# Tuning a nanobody against isopentenyl-diphosphate Delta-isomerase

A proline, its side chain curled back onto its own backbone, sits in a surface loop of isopentenyl-diphosphate Delta-isomerase from Pseudomonadota. That loop and the strand following it formed the site for a 126-residue nanobody, which was changed one mutation at a time. All structures and binding outcomes described here were computed, not measured.

The target: MSERLITAIDERGDVYPVGKLEAHRRALPHLAISVFVFRGGQTLLQRRAPGKYHSPGQWANACCSHPDWQEAIATCAARRLREEMGLELPLTPAAVMDYRAEVGGGLVENERVHFFAADWPTPAPTVAPDPEEVDAYRWVDVTTLREEVAMNPDAFTPWLRIYLARAGETGIERLRASV

The starting nanobody: EVQLQASGGGLVQAGGSLRLSCAASGRTLSRYIVAWFRQAPGKEREFVTAINSSGGYTSYTDSVKGRFTISRDNAKNTVYLEMNSLKPEDTAVYYCATQDKNSRYFSFRDPEGYYWGQGTQVTVSS

Here is the predicted structure of the unmutated complex.
Amino acid sequence: MSERLITAIDERGDVYPVGKLEAHRRALPHLAISVFVFRGGQTLLQRRAPGKYHSPGQWANACCSHPDWQEAIATCAARRLREEMGLELPLTPAAVMDYRAEVGGGLVENERVHFFAADWPTPAPTVAPDPEEVDAYRWVDVTTLREEVAMNPDAFTPWLRIYLARAGETGIERLRASV
Amino acid sequence: EVQLQASGGGLVQAGGSLRLSCAASGRTLSRYIVAWFRQAPGKEREFVTAINSSGGYTSYTDSVKGRFTISRDNAKNTVYLEMNSLKPEDTAVYYCATQDKNSRYFSFRDPEGYYWGQGTQVTVSS
């Protein structure tokens, strides 16, 4: 099978195509998107399907992915949310954050992440996960999510843990710990 | 109000075939995940198979892979389970279930998060 090309970033800040596995194996900086969906004080989580290459069976936010080469960031966010969760929602761009994390199997995420937020609409749609990508979903209060991550971090993807720990850098106020 | 009715059960010899139907009223199933579960006497309900809203993705428990096929007919608002090469171990009440959109939690293989219909008895004799 051909490897999908994603968007890597060189030392000068210029973009170039690279194979997805190669980027993660070599820890090459690359573009990513991350979508949080909110319903009041709740956010939507997905559990990664057991067949996923890295972080299988771990809980993540609604959608995280990599733009294909030459794909616009906002286009990727909308496309992948639809593909993984069956949702077509207006997405509000938020901040951009760089992070690096080991994700198992000798692979590294070294990402420039563009964050997006979405509000749960009225009338409510139905979450329609693709079982090849997502085997479960749940709504959780953000406060409760922070407690769950603190008590059982291994149940959550490395990137969700990072996003919550660095919530102020995401540009999504609803993720901040505020009681 | 959503109502699901499983039908098509009965007594069949080992090696035989049956086709179960799950018809719905009060909900258009084409927008929802539908699953079959079964419950043998003295056991908990177990996952058999599920089909997503598009019909392009299916999942099966290992013991029925290659023998059972789930499909949907959106024009009839009906989901089917084709059961071939039936074994005595397949004897159970078979339930169809659909995604409960109001639940805070859903998993394809977990009975929690589904809305349930009435079951149909399948008995496979040796």

Residues are numbered sequentially along each chain, not by an antibody scheme. In the starting model, the nanobody's CDR1 and CDR2 loops lay against the target loop running from Thr126 to Glu132. CDR3 touched that loop too, and made backbone hydrogen bonds along the target strand from Asp135 to Trp139.

## Trial 1: Lys101→Gly

The nanobody's Lys101, in CDR3, only grazed the target's Thr126. Replacing it with glycine sent computed binding sharply down, and the starting design stayed in place.

The variant could not be positioned on the target with any confidence. Such a light contact hardly explains the loss. Glycine allows much more backbone freedom than lysine, so the mutation may have loosened CDR3.

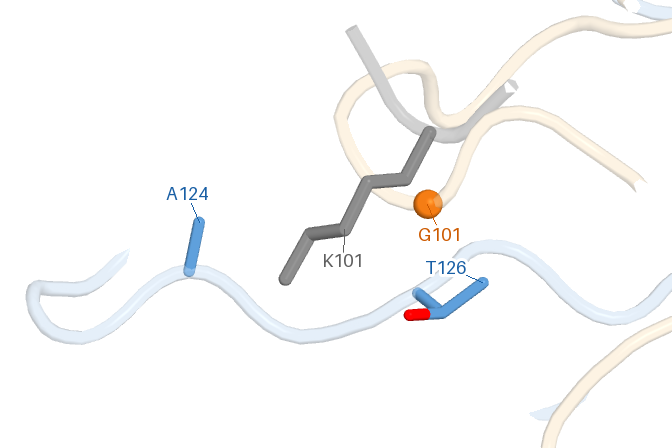
Lys101→Gly laid onto the earlier design's pose, with the old side chain in gray, the new residue in orange and the target's Ala124 and Thr126 in blue. Only one of the repeated predictions is pictured each time, with dashes for its possible hydrogen bonds; a bond that most other predictions lack is treated as absent in the text.

## Trial 2: Gly55→Ser

Gly55, in the nanobody's CDR2, had no steady contact with the target. Serine here was predicted to improve binding, and the variant became the best design so far.

Ser55 made no lasting contact either, but other residues gained some. The nanobody's Ile33 now rested against the target's Ala128, and its Asn52 hydrogen-bonded to the backbone of Ala128 and Pro129. The less flexible serine may have settled CDR2 into a shape that suited the target loop.

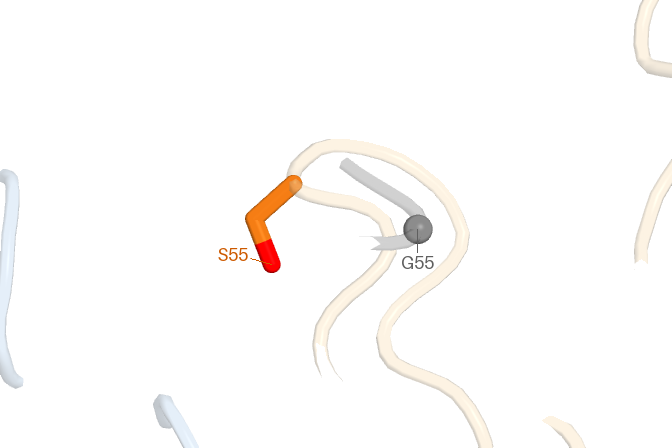
Gly55→Ser, with the old binder laid onto the new pose and no target residue close enough to draw.

## Trial 3: Ser59→Thr

The nanobody's Ser59, also in CDR2, lay against the target's Pro131. Computed binding went up with threonine, which was carried forward alongside Ser55.

Thr59 touched the same proline. Threonine keeps serine's hydroxyl and adds a methyl group, which plausibly made a snugger fit against the nonpolar ring.

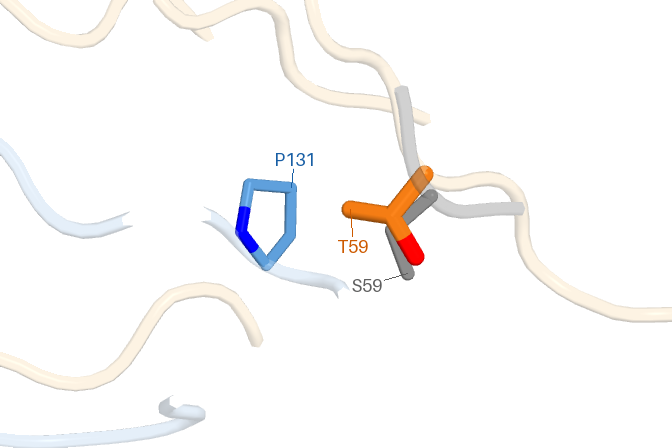
Ser59→Thr beside the target's Pro131.

## Trial 4: Tyr105→Phe

Tyr105, in the nanobody's CDR3, brushed the target's Arg47, Trp59, Tyr137 and Arg138. Phenylalanine, which lacks only the hydroxyl, was predicted to bind far worse than the best design so far and was dropped.

Phe105 retained just a faint touch on Trp59, and the nanobody's Arg104 no longer sat near the target's Arg39. The hydroxyl may have helped seat the ring among polar neighbours, although no steady hydrogen bond was seen to support that idea.

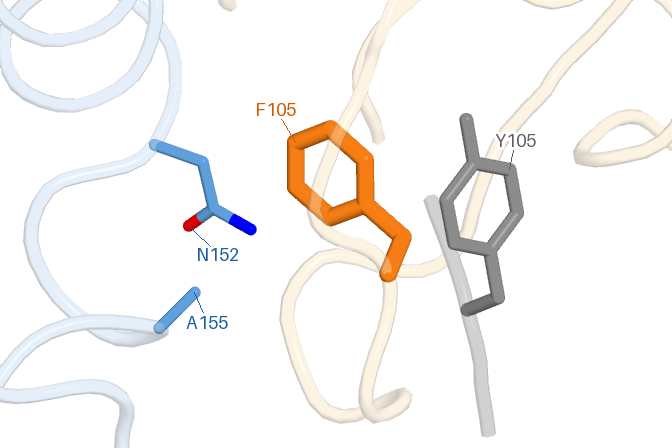
Tyr105→Phe, with the old binder laid onto the new pose and the target's Asn152 and Ala155 drawn.

## Trial 5: Asn52→His

In CDR2, the nanobody's Asn52 hydrogen-bonded to the backbone of the target's Ala128 and Pro129. Histidine was predicted to impair binding severely, so asparagine stayed.

His52 leaned on Ala128 without making those bonds, and the nanobody's Ile33 lost its own contact with that alanine. Histidine can form hydrogen bonds, but its bulkier ring probably could not reproduce the geometry of the small amide.

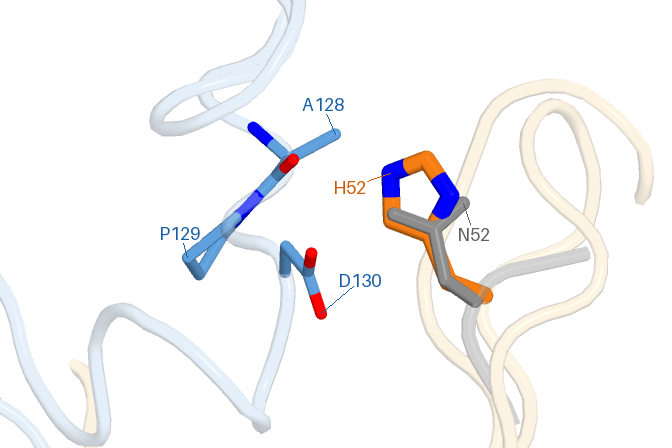
Asn52→His with the target's Ala128, Pro129 and Asp130.

## Trial 6: Tyr105→Lys

This mutation exchanged the nanobody's Tyr105, with its light contacts to the target's Arg47, Trp59, Tyr137 and Arg138, for a flexible, positive side chain. Computed binding fell steeply, and the change was discarded.

The nanobody adopted a different pose, in which Lys105 had no steady partner. A positive charge would be an awkward neighbour for the target's arginines. Since neutral phenylalanine also fared badly, the broader inference is that this position suited tyrosine's combination of ring and hydroxyl.

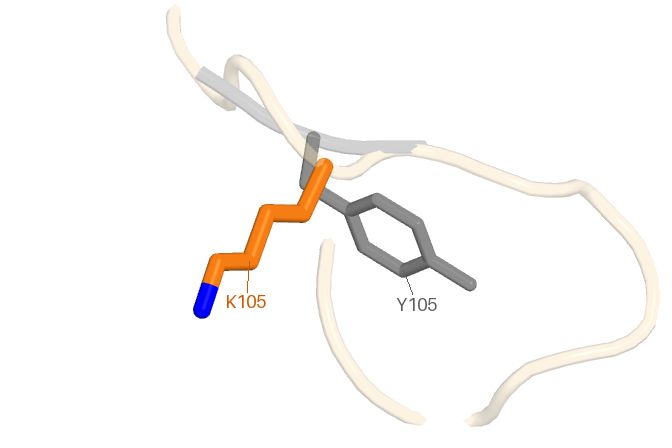
Tyr105→Lys, with the old binder laid onto the new pose and no target residue within drawing range.

## Trial 7: Gln99→Ile

From the base of CDR3, the nanobody's Gln99 hydrogen-bonded to the backbone of the target's Val127 and to Tyr137, bridging loop and strand. Isoleucine was predicted to be very harmful and was not kept.

Ile99 made no consistent contact, and the nanobody's Ser107 came away from the target's Ala136. A hydrocarbon side chain cannot replace an amide's hydrogen bonds, so losing the bridge is the likely cause.

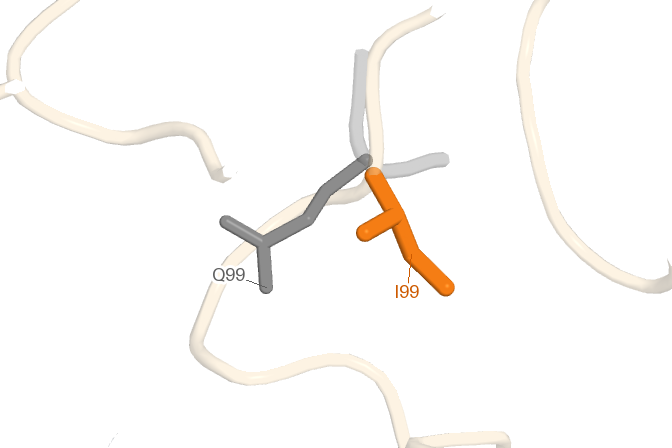
Gln99→Ile, with the old binder laid onto the new pose and no target residue near enough to show.

## Trial 8: Phe106→Arg

The nanobody's Phe106, in CDR3, nestled against the target's Pro129 and Tyr137, while its backbone hydrogen-bonded to that of Tyr137. The arginine variant was predicted to bind much worse, leaving the best design so far unchanged.

The pose shifted, and Arg106 merely skimmed the target's Asn152. A long, charged side chain was probably a poor substitute for a flat, nonpolar ring against proline and tyrosine.

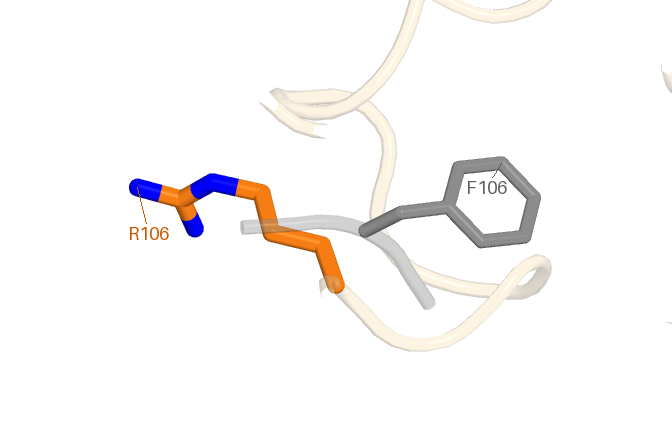
Phe106→Arg, with the old binder laid onto the new pose and no target residue close enough to draw.

## Trial 9: Asn52→Trp

Here the nanobody's Asn52, bonded to the backbone of the target's Ala128 and Pro129, gave way to the largest side chain. Tryptophan was predicted to diminish binding greatly and was set aside.

Trp52 did hydrogen-bond to the Pro129 backbone and pressed on Pro131, but the bond to Ala128 was gone. The nanobody's Ile33 also lost Ala128 and Pro129, and its Tyr57 lost Asp130. As with histidine, extra bulk seems to have disturbed the fit of neighbouring residues.

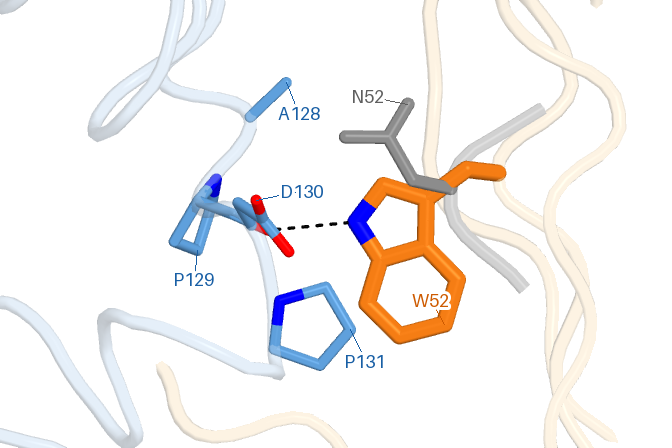
Asn52→Trp with the target's Ala128, Pro129, Asp130 and Pro131.

## Trial 10: Arg104→Val

Arg104, in the nanobody's CDR3, made a backbone-to-backbone hydrogen bond with the target's Trp139 and held its positive charge close to the target's Arg39. Valine was predicted to be harmless but no real help, so arginine remained.

Val104 removed the meeting of like charges and kept the backbone bond. Any repulsion was apparently mild, and the position may contribute mostly through its main chain.

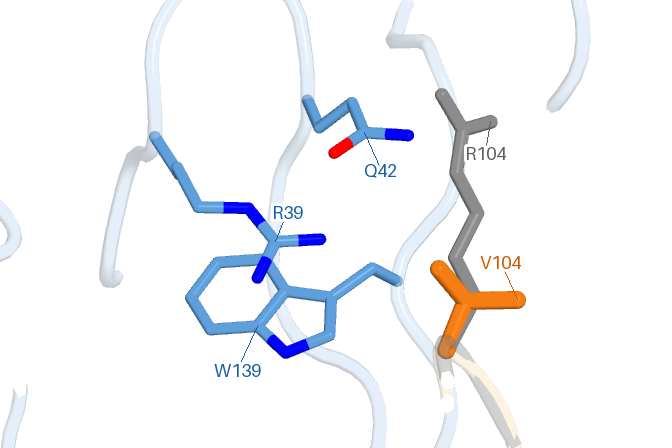
Arg104→Val with the target's Arg39, Gln42 and Trp139.

## Trial 11: Phe106→Val

Valine offered a smaller but still nonpolar replacement for the nanobody's Phe106, whose ring lay against the target's Pro129 and Tyr137. Computed binding went down by a wide margin, and phenylalanine stayed.

The nanobody docked differently, with Val106 against the target's Trp59, Ala155 and Phe156. Being nonpolar was evidently not enough. The original site probably needed the ring's reach and broad face.

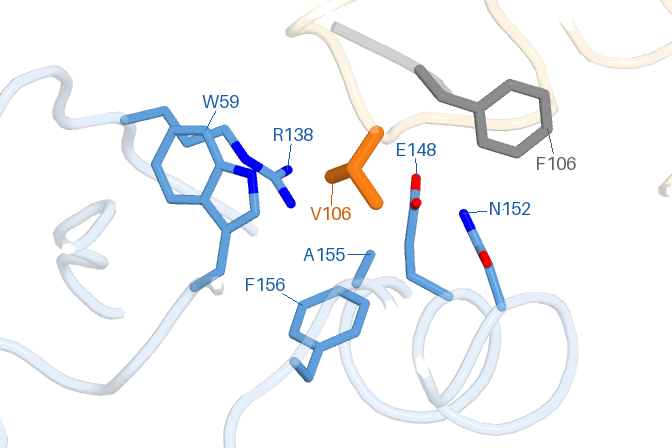
Phe106→Val, with the old binder laid onto the new pose and the target's Trp59, Arg138, Glu148, Asn152, Ala155 and Phe156 drawn.

## Trial 12: Phe106→Asn

This trial put a small polar amide in place of the nanobody's Phe106, the partner of the target's Pro129 and Tyr137. It was predicted to impair binding heavily and was not carried forward.

Again the pose changed, leaving Asn106 in only glancing contact with the target's Asn152. Charged, nonpolar and polar replacements had all displaced the nanobody, which suggests that the aromatic ring anchored CDR3.

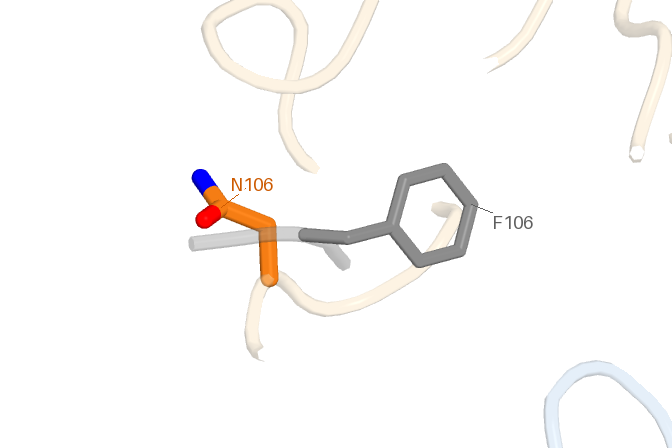
Phe106→Asn, with the old binder laid onto the new pose and no target residue within drawing range.

## Trial 13: Arg104→Glu

Glutamate reversed the charge of the nanobody's Arg104, which sat near the target's Arg39 and paired with the backbone of Trp139. Computed binding was essentially unchanged, and the mutation was not adopted.

Glu104 formed a salt bridge with Arg39 and a hydrogen bond to the target's Gln42, while preserving the backbone pairing. The new bonds may have done little more than replace bonds to water. Positive, neutral and negative side chains all performed alike, consistent with a main-chain role.

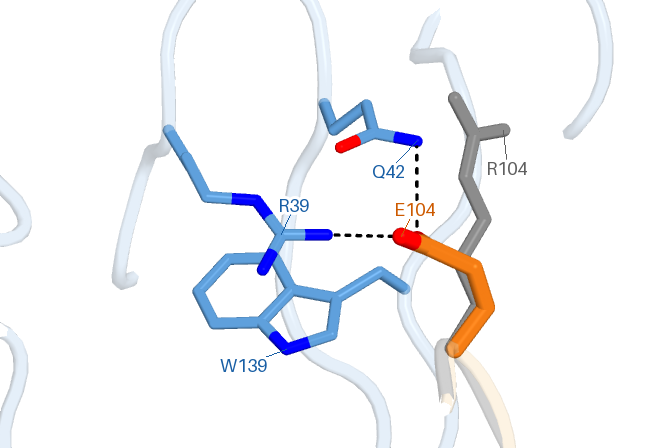
Arg104→Glu with the target's Arg39, Gln42 and Trp139.

## Trial 14: Glu112→Arg

The nanobody's Glu112, further along CDR3, had no regular partner on the target. Switching it to arginine left predicted binding about where it was, and glutamate was retained.

Arg112 found no partner either. The position probably lay too far from the target for its charge to matter.

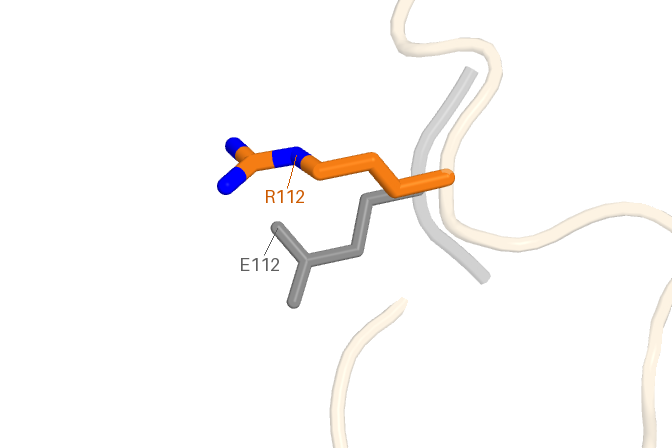
Glu112→Arg, with no target residue near enough to show.

## Trial 15: Phe108→Trp

Phe108, in the nanobody's CDR3, sat against the target's Pro129, Pro131 and Asp135, and its backbone hydrogen-bonded to that of Asp135. The tryptophan variant was predicted to bind worse and was passed over.

Trp108 kept all these contacts and added a hydrogen bond to the backbone of the target's Val134, so the contacts do not explain the decline. Perhaps the larger ring fitted less comfortably beside the prolines.

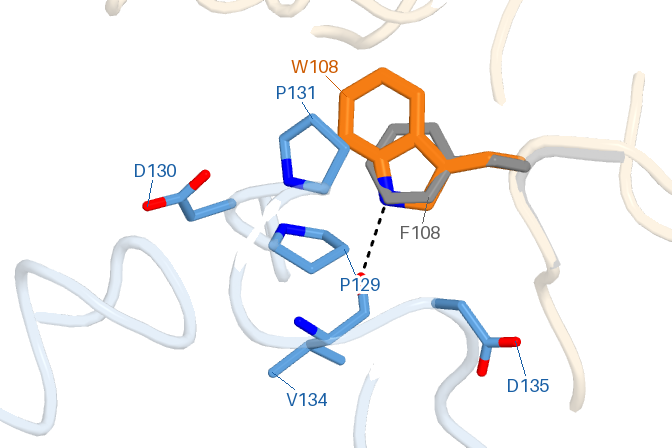
Phe108→Trp with the target's Pro129, Asp130, Pro131, Val134 and Asp135.

## Trial 16: Tyr57→Ser

The nanobody's Tyr57, in CDR2, rested on the target's Asp130 and Pro131. Serine was predicted to boost binding, and it joined Ser55 and Thr59 in the best design so far.

Ser57 still touched Pro131 and now hydrogen-bonded to Asp130. A short side chain with a well-placed hydroxyl likely suited the acidic residue better than an aromatic ring lying against it.

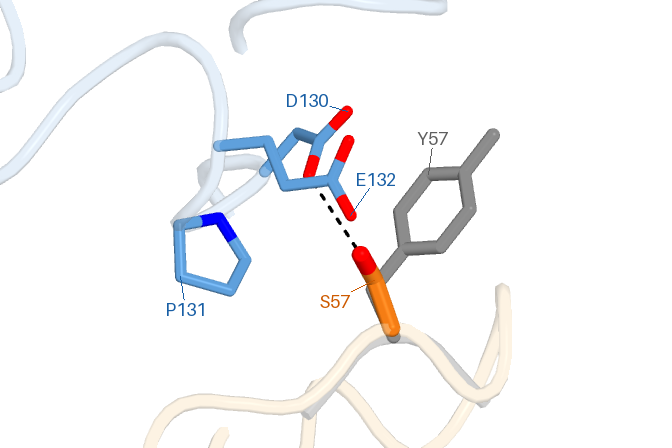
Tyr57→Ser with the target's Asp130, Pro131 and Glu132.

## Trial 17: Phe108→Gln

Glutamine replaced the ring of the nanobody's Phe108, which contacted the target's Pro129, Pro131 and Asp135. Computed binding dropped a long way, and the mutation was rejected.

Gln108 kept Pro131, Asp135 and the backbone pairing, and bonded to the Val134 backbone, but it lost Pro129. Elsewhere, the nanobody's Asn52 gained contact with Pro131 and its Tyr105 with Trp59. However, its Ile33 left Ala128, Ser57 left Pro131, and Ser107 lost its bond to the Asp135 backbone. With both tryptophan and glutamine, a bond to Val134 apparently could not make up for phenylalanine's nonpolar fit.

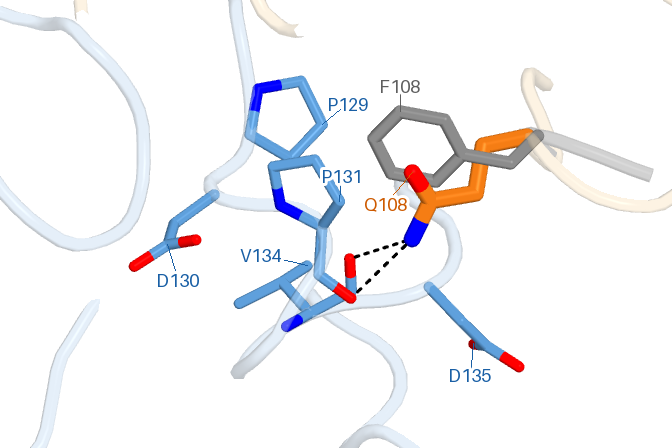
Phe108→Gln with the target's Pro129, Asp130, Pro131, Val134 and Asp135.

## The best design overall

The best design came from trial 16 and carried Gly55→Ser/Tyr57→Ser/Ser59→Thr, all in CDR2. It was predicted to bind far better than the starting nanobody, and its interface was modelled with confidence.

Its sequence: EVQLQASGGGLVQAGGSLRLSCAASGRTLSRYIVAWFRQAPGKEREFVTAINSSSGSTTYTDSVKGRFTISRDNAKNTVYLEMNSLKPEDTAVYYCATQDKNSRYFSFRDPEGYYWGQGTQVTVSS

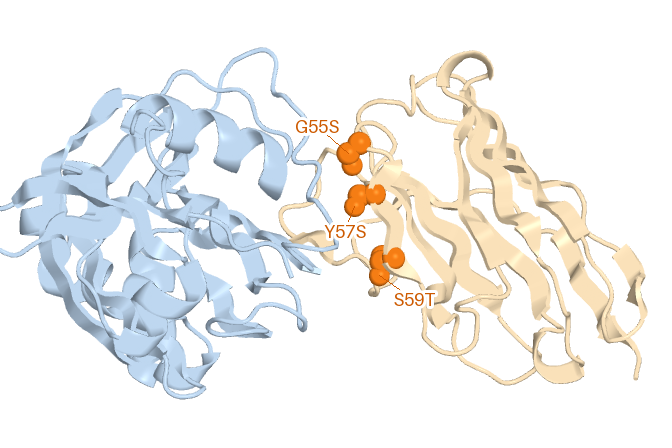
The whole final complex, with the target in pale blue, the nanobody in pale orange and the side chains that differ from the start as orange spheres.

## What this target wants from a binder

The predictions favor nonpolar rings against the target's prolines. The nanobody's Phe106 covered Pro129 and Tyr137, while Phe108 covered Pro129 and Pro131. Both belonged to a stretch of CDR3 that paired with the backbone of the target strand.

They also favor amides facing the target loop's backbone: the nanobody's Asn52 for Ala128 and Pro129, and its Gln99 for Val127 and the nearby Tyr137. Small hydroxyl-bearing residues suited CDR2, with Ser57 meeting the target's Asp130, Thr59 lying on Pro131 and Ser55 probably shaping the loop.

Light contacts were no sign that a residue could be spared. The predictions favor keeping the nanobody's Tyr105, which lay on the target's Arg138 in the final model, and its Lys101, which there bonded to the backbone of the target's Ala124. Positions 104 and 112, by contrast, tolerated even charge reversal.

The changes to avoid, according to these predictions, are bulky rings at the nanobody's position 52, a nonpolar side chain at 99, glycine at 101, replacing the tyrosine at 105, and giving up either phenylalanine, even for an extra hydrogen bond.